The target was the DUF4142 domain-containing protein of Paraburkholderia fungorum.

Target sequence: MSSATEIDSGKLAMSNSKDDDGRSFARQMIDDHARLSSELKAALPSTVKVPENSPDRAVLESHCPLKGKQFDEAYIAKVGLQGRKEALAAFQREAADGQVPQIREAAAKALPTIQHHYQMVQDLARKKRVSE

Starting minibinder sequence: SIYDIVEDLLKRLIKKHNKRFKKAKEEGEENELEAKEEIIDELVDEIMEEVEEELGDEFSEGELIILKSLLRFLMYFIIFA

Predicted complex (target, then binder):
């Protein structure tokens, strides 16, 4: 699942979810991604532009018609639990395996935010009785 | 500088990654994380071969190592973060 999919799914959650906790998680994910992107850009030469990814249309199309509890369950399981678990594992690997020290450090700096997201969505999933 | 070509290379990598991942899912891939990581690594290797062939005289070995590492990291950020 790509980060653009995470962001667009979060925007969909703000529209389709009636659950305050789900919308709060989505808002936090969107805000934190914006902060991480800003920090990344500040650490790179100004000529480096990072393009946006296209969202995964299959994920968005499967979630778009869902409302209320059905949307919350699908969003928490796919975007939340699976997506944040994948992000955590991928950044842990990059922080451990990178050849260039400054790039390893950049990956490591993102880890606390990603781990926090995963803990938040794990707590949310328990509260809503959702599993992967 | 190597930084001047990063955006174009990333646009190409993203497009190819999403196409290969979509095909892998259609063919029944069960481990999405592994598939995404493998596709990133393969595509970065492929694009670096093109860069070395087409522009290898323009950049030092050190610059090419940095470029490869930067492309791989930015792809991880784009795909996962």
């Amino acid at each position: 699942m790509s980060s653009a999919t995470e962001i667009d799914s979060g925007k969909l959650a703000m529209s389709n979810s009636k659950d305050d906790d789900g919308r709060s998680f989505a808002r936090q994910m969107i805000d934190d991604h914006a902060r991480l992107s800003s920090e990344l850009k500040a650490a790179l030469p100004s000529t480096v532009k990072v393009p946006e990814n296209s969202p995964d249309r299959a994920v968005l199309e499967s979630h778009c018609p869902l409302k209320g509890k059905q949307f919350d369950e699908a969003y928490i399981a796919k975007v939340g639990l699976q997506g944040r678990k994948e992000a955590l594992a991928a950044f842990q690997r990059e922080a451990a395996d990178g050849q260039v020290p400054q790039i390893r450090e950049a990956a490591a700096k993102a880890l606390p935010t990603i781990q926090h997201h995963y803990q938040m969505v794990q707590d949310l999933a328990r509260k809503k009785r959702v599993s992967e | 500088s190597i930084y001047d070509i990063v955006e174009d290379l990333l646009k190409r990598l993203i497009k190819k990654h999403n196409k290969r991942f979509k095909k892998a899912k259609e063919e029944g891939e069960e481990n999405e994380l592994e598939a995404k990581e493998e596709i990133i690594d393969e595509l970065v290797d492929e694009i670096m071969e093109e860069v070395e062939e087409e522009l290898g005289d323009e950049f030092s070995e050190g610059e090419l190592i940095i470029l490869k590492s930067l492309l791989r990291f930015l792809m991880y950020f784009i795909i996962f973060a």

All structures and binding outcomes here were computed, not measured.

The first mutant combined S69M and I79L in binder helix 3. Ser69 had rested against target Val100, while Ile79 had only grazed the target's N-terminus and Asn53. Once both were introduced, predicted binding became far weaker. No reliable pose emerged to explain why, and the starting design remained the reference, the best design so far.

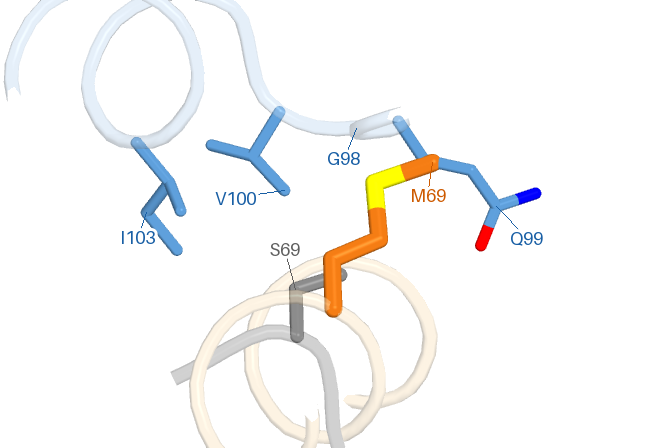
S69M overlaid on the reference pose near target Val100 and Ile103, with the old side chain gray, the new one orange and target residues blue. Each close-up shows one of several predicted models, with close polar atoms joined by dashes; only those that persist from model to model count as bonds in the text.

D4T, L10I and N18H altered helix 1, where Asp4 had brushed target Thr47, Leu10 had lain against target Pro51, and Asn18 had hydrogen-bonded to target Asn53. The set was notable because it severely impaired predicted binding. The binder could not be placed with confidence, and no single substitution could be blamed.

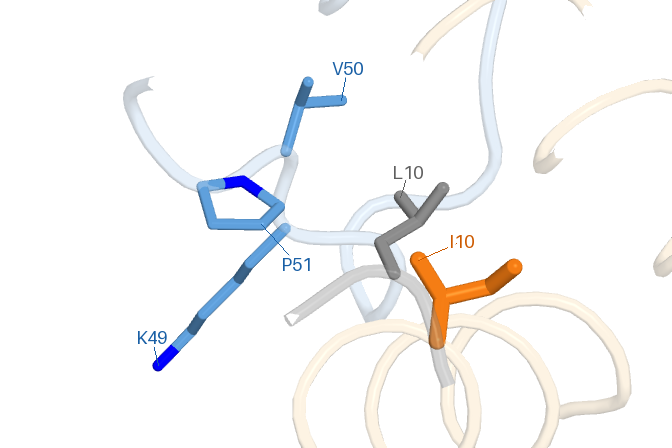
L10I overlaid on the reference pose beside target Pro51.

D4Y and L33A replaced binder Asp4, near target Thr47, and Leu33 of helix 2, which had touched target Glu86. Compared with the reference, the pair produced tighter predicted binding and was carried forward. Tyr4 found no lasting partner, Ala33 still touched Glu86, and binder Phe73 gained contact with target Phe91. Leucine's bulk was apparently dispensable, but the contacts did not clearly explain the gain.

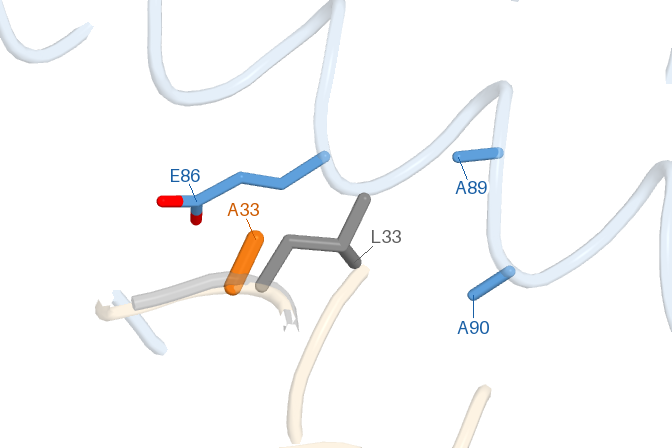
L33A beside target Glu86, Ala89 and Ala90.

I78T changed a helix 3 residue that had packed against target Val50 and Asn53 and hydrogen-bonded through its backbone to target Ser3. In this binder, it left predicted binding about the same and was not kept. Thr78 retained only the Asn53 contact, suggesting that the others contributed little.

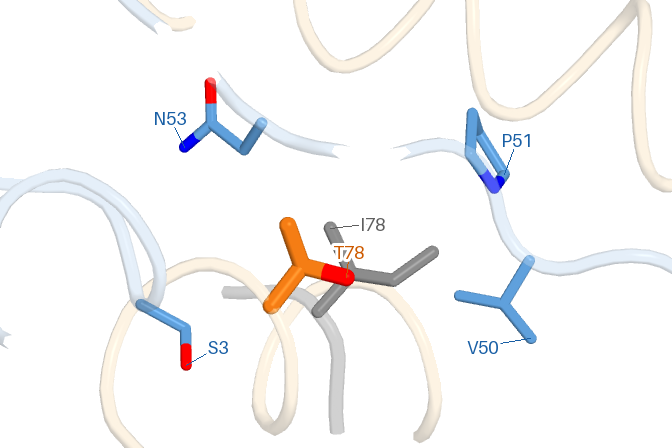
I78T among target Ser3, Val50 and Asn53.

L10A, K36E and F73Q came together. Binder Leu10 had touched target Pro51, Lys36 had formed a salt bridge with target Glu86, and Phe73 had nestled among target Leu40, Phe91, Glu94, Ile103, Ala106 and Ala107. Against the reference, the mutant was predicted to be a far poorer binder. The pose shifted, although Ala10 still reached Pro51. Glu36 faced the like-charged Glu86, and Gln73 traded much of the ring's packing for hydrogen bonds to Glu94 and the target backbone. Repulsion and lost hydrophobic burial probably both mattered.

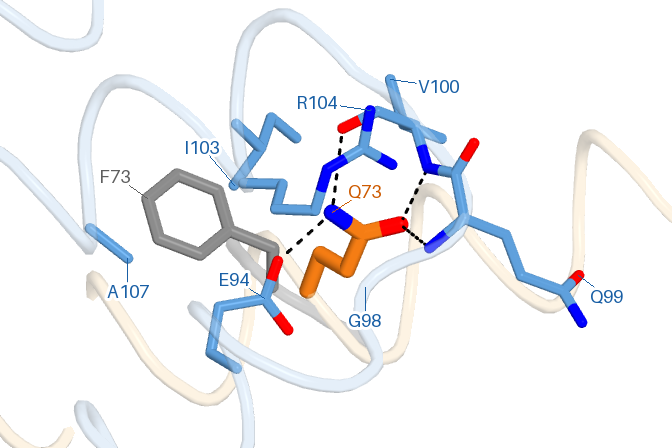
F73Q near target Glu94, Gln99, Val100 and Ile103.

I79N placed an amide where binder Ile79 had skimmed target Ser3 and Asn53. Once it was introduced, the design became a weaker binder in the prediction. Asn79 hydrogen-bonded to Asn53, but binder Phe77 lost target His33 and Leu36, and binder Phe80 lost its backbone hydrogen bond to target Arg84. The new bond seemingly did not repay the disturbance to its neighbors.

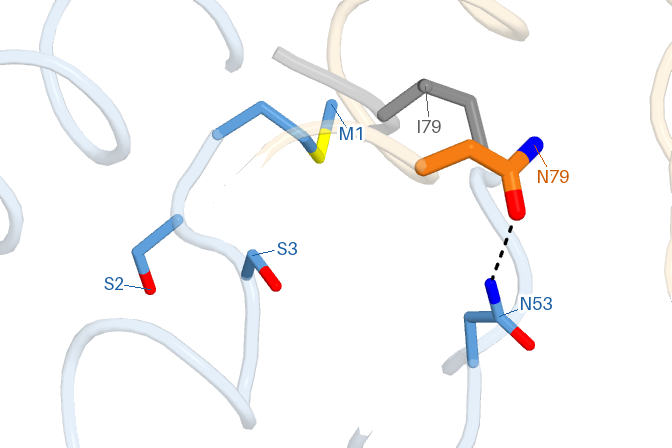
I79N beside target Ser3 and Asn53.

E37Q, D41S and A81L followed. Glu37 and Asp41 in helix 2 had formed salt bridges with target Arg93. The binder's C-terminal Ala81 had touched target Phe91, its backbone hydrogen-bonded to target His33. The combination merited attention because it improved predicted binding, and it became the reference. Gln37 hydrogen-bonded to Arg93 and met target Ala90, Ser41 had no stable contact, and Leu81 additionally reached target Leu36 and Ile114. Filling this hydrophobic patch may have helped, though no substitution was isolated.

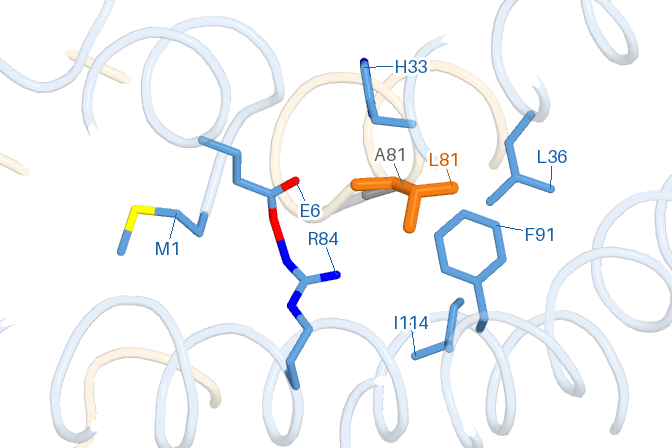
A81L among target His33, Leu36, Phe91 and Ile114.

N18H, F80L and L81I altered the binder's Asn18, partner of target Asn53; its Phe80, which had covered target Glu86, Ala87 and Ala90; and its new terminal leucine. Compared with the reference, they produced much looser modelled binding. His18 kept the hydrogen bond, but Leu80 scarcely reached the target, and Ile81 lost target His33, Leu36 and Ile114. Poorer packing at the binder's C-terminus was a plausible cause.

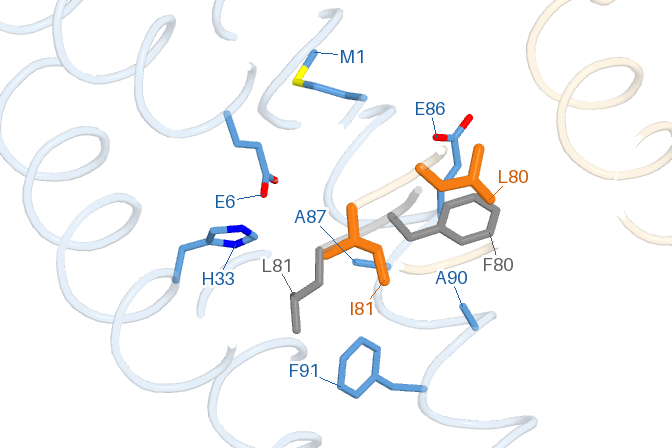
F80L and L81I near target Glu86, Ala87, Ala90 and Phe91.

N18T, F73Y and L81R revisited binder Asn18, bonded to target Asn53, and binder Phe73 and Leu81, both against target Phe91. In this binder, they sharply reduced predicted binding. No dependable pose was found, but burying a hydroxyl or a charge in largely nonpolar sites may have been costly.

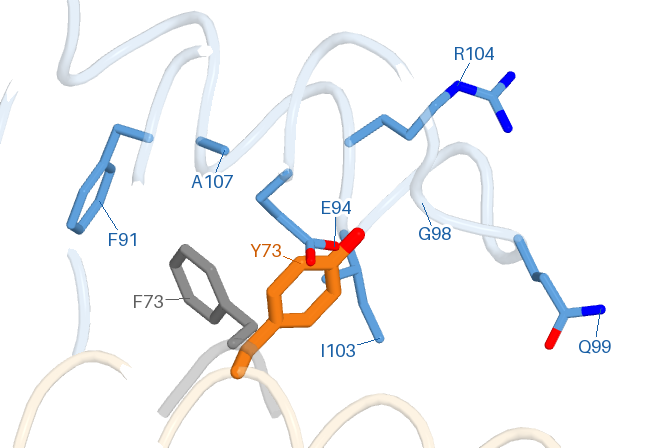
F73Y overlaid on the reference pose near target Phe91, Glu94 and Ile103.

Y3F, K25L and A33L changed helices 1 and 2. Tyr3 had leaned on target Pro45 and Val48, Lys25 had grazed target Asp56 and Ala58, and Ala33 had touched target Glu86. Against the reference, binding was predicted to be essentially unchanged, and the mutant was set aside. Phe3 preserved its packing, suggesting that the hydroxyl was unnecessary, while Leu25 and Leu33 hardly engaged the target.

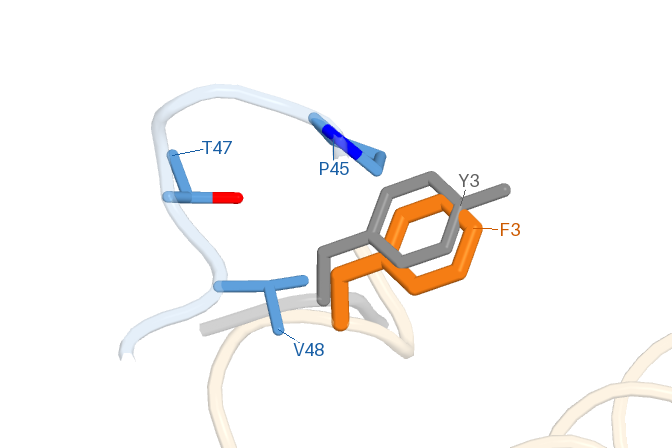
Y3F beside target Pro45 and Val48.

L74V and L81Y replaced binder Leu74, which had met target Leu40 and Val50, and Leu81, which had met target Leu36, Phe91 and Ile114. Once they were introduced, predicted binding became much weaker. Val74 exchanged Leu40 for target Leu44, while Tyr81 kept its partners and hydrogen-bonded to the backbone of target Asp32. The shorter valine or the bulkier tyrosine might have spoiled the fit.

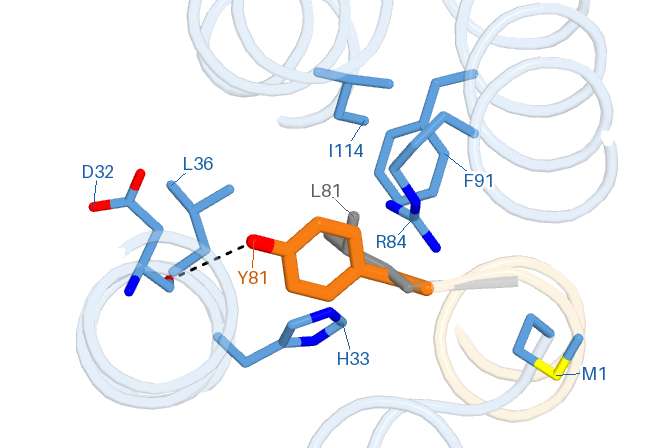
L81Y among target Asp32, His33, Leu36 and Phe91.

E7R and F73V changed Glu7 in helix 1, which had lain against target Lys49, and the binder ring lodged near target Leu40 and Ile103. The pair was instructive because it greatly impaired computed binding. Without a trustworthy pose, repulsion from Lys49 and an underfilled pocket remained conjectures.

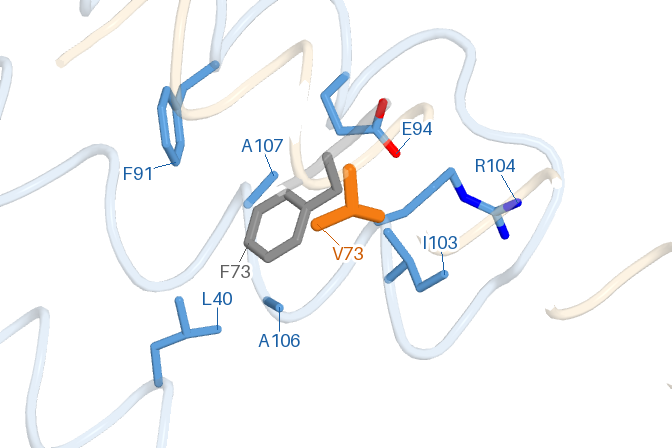
F73V overlaid on the reference pose among target Leu40, Phe91 and Ile103.

E7V and A33F replaced binder residues that had touched target Lys49 and Glu86, respectively. Compared with the reference, they produced roughly equivalent predicted binding and were not adopted. Val7 added target Val48, and Phe33 spread over target Ala89, Ala90 and Arg93, while binder Gln37 lost Ala90. Extra contact here apparently brought no net benefit.

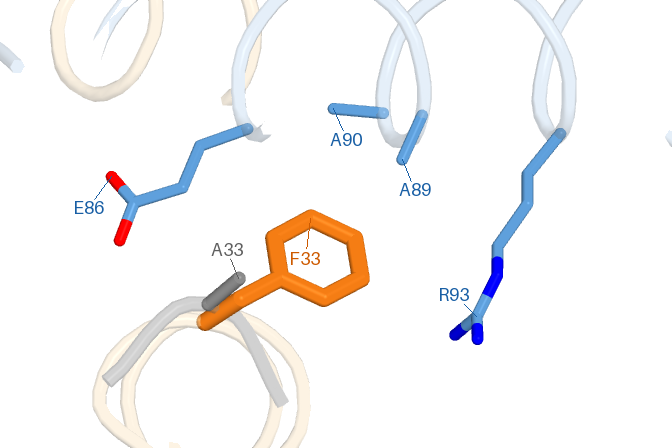
A33F beside target Glu86, Ala89, Ala90 and Arg93.

Y76K replaced a helix 3 ring that had rested on target Ala90 and Glu94. In this binder, it boosted predicted binding, and the mutant became the reference. Lys76 formed a salt bridge with Glu94, hydrogen-bonded to the Ala90 backbone and packed along both residues and target Phe91. Binder Glu34 also paired with target Arg93. Lysine probably suited the site because its long chain preserved packing while its tip supplied a complementary charge.

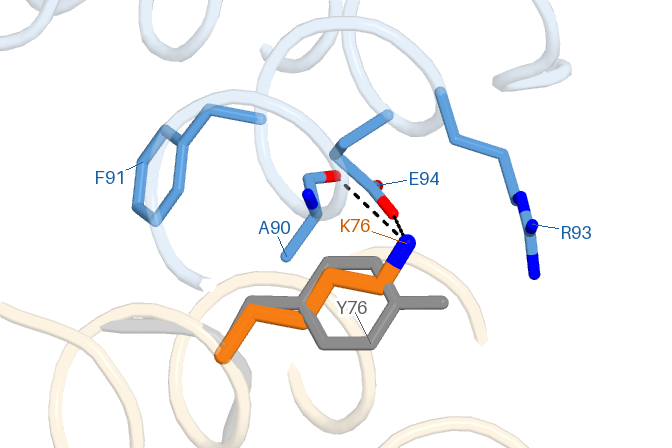
Y76K beside target Ala90, Phe91 and Glu94.

F73I, L74V and L81Q altered binder Phe73 and Leu74, which had shared target Leu40, and Leu81, which had contacted target Phe91 and Ile114. Against the reference, they were predicted to leave a far poorer binder. Its placement was uncertain, but smaller or more polar side chains could have eroded the hydrophobic face.

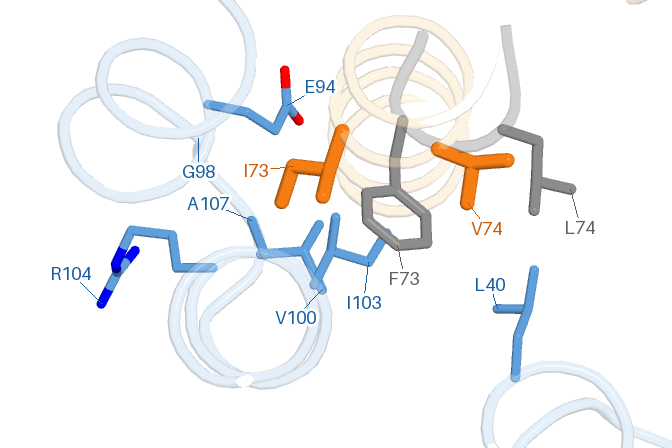
F73I and L74V overlaid on the reference pose near target Leu40 and Ile103.

L81W alone enlarged the binder's terminal residue, previously against target Phe91 and Ile114. Once it was introduced, predicted binding became weaker. Trp81 hydrogen-bonded to target His33 and Ser37 and reached target Thr113 and His117, but binder Leu74 lost target Leu40, and binder Ile14 lost target Asn53. Accommodating the large ring may have disturbed packing elsewhere.

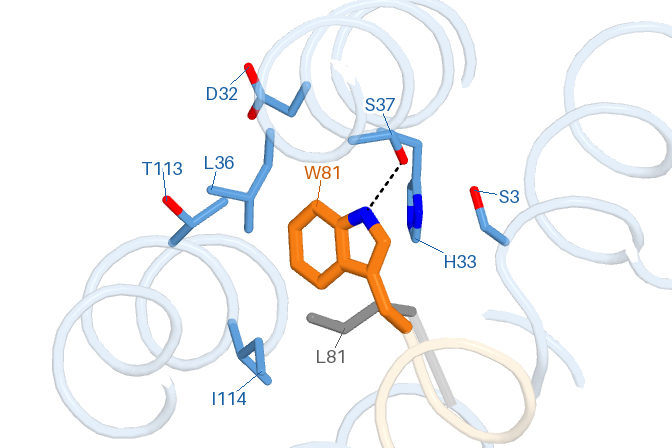
L81W among target His33, Leu36, Ser37 and Ile114.

E34K, Q37L and L81A replaced binder Glu34 and Gln37, both polar partners of target Arg93, and trimmed the leucine against target Phe91 and Ile114. The set deserved notice because it strongly impaired predicted binding. Lys34 and Leu37 made no persistent contact, and Ala81 only brushed target His33 and Arg84. Losing the Arg93 interactions and the terminal packing together probably explained the decline.

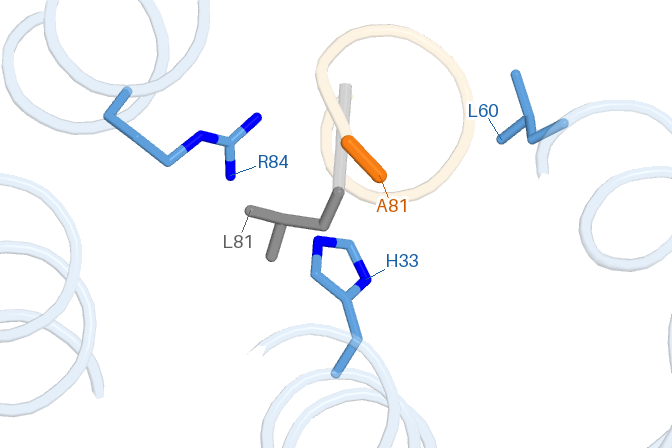
L81A near target His33 and Arg84, with the old binder overlaid on the new pose.

Q37M and L81M changed binder Gln37, which had engaged target Ala90 and Arg93, and Leu81, beside target Phe91 and Ile114. Compared with the reference, they produced about the same predicted binding and were not retained. Met37 touched the same partners without the hydrogen bond, and Met81 kept the leucine's packing. Flexible methionine appeared to be an adequate stand-in.

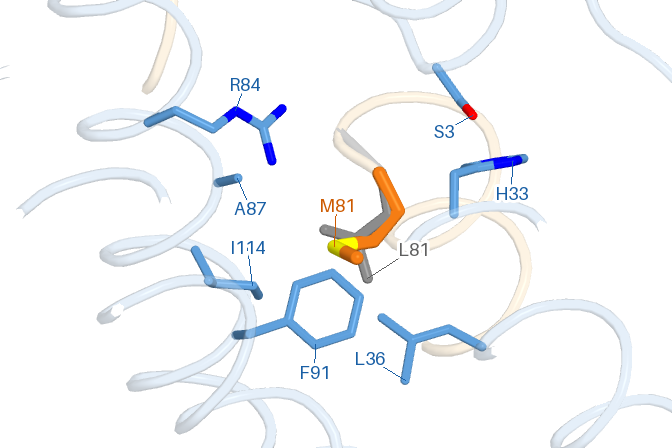
L81M near target Ser3, Phe91 and Ile114.

The best design overall carried D4Y, L33A, E37Q, D41S, Y76K and A81L. It had a confidently modelled interface and was predicted to bind far better than the starting design.

Final sequence: SIYYIVEDLLKRLIKKHNKRFKKAKEEGEENEAEAKQEIISELVDEIMEEVEEELGDEFSEGELIILKSLLRFLMKFIIFL

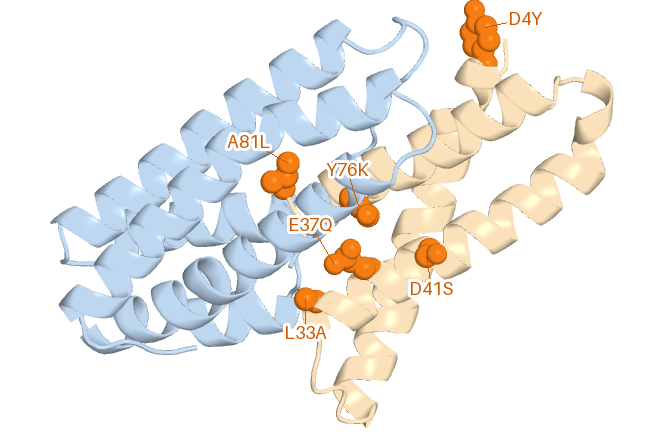
The final complex, with the target pale blue, the binder pale orange and side chains that differ from the start as orange spheres.

The predictions favored a hydrophobic face on binder helix 3, with Phe73, Leu74, Phe77 and Phe80 covering the target around Leu40, Ala87, Phe91 and Ile103. Every mutant that altered position 73, 74 or 80 fared far worse, although each carried other substitutions, and Phe77 was never varied. Binder position 81 suited a medium-sized nonpolar side chain, leucine or methionine, against target Phe91 and Ile114.

Beside this face, the predictions favored complementary charge, most clearly binder Lys76 against target Glu94. The best design also paired its Lys36 with target Glu86, and its Glu34 and Gln37 with target Arg93. Binder positions 3, 33 and 78 tolerated change. The predictions disfavored asparagine at 79 and tryptophan at 81 despite their new hydrogen bonds and, less certainly, like charges across the interface and smaller or polar replacements for Phe73.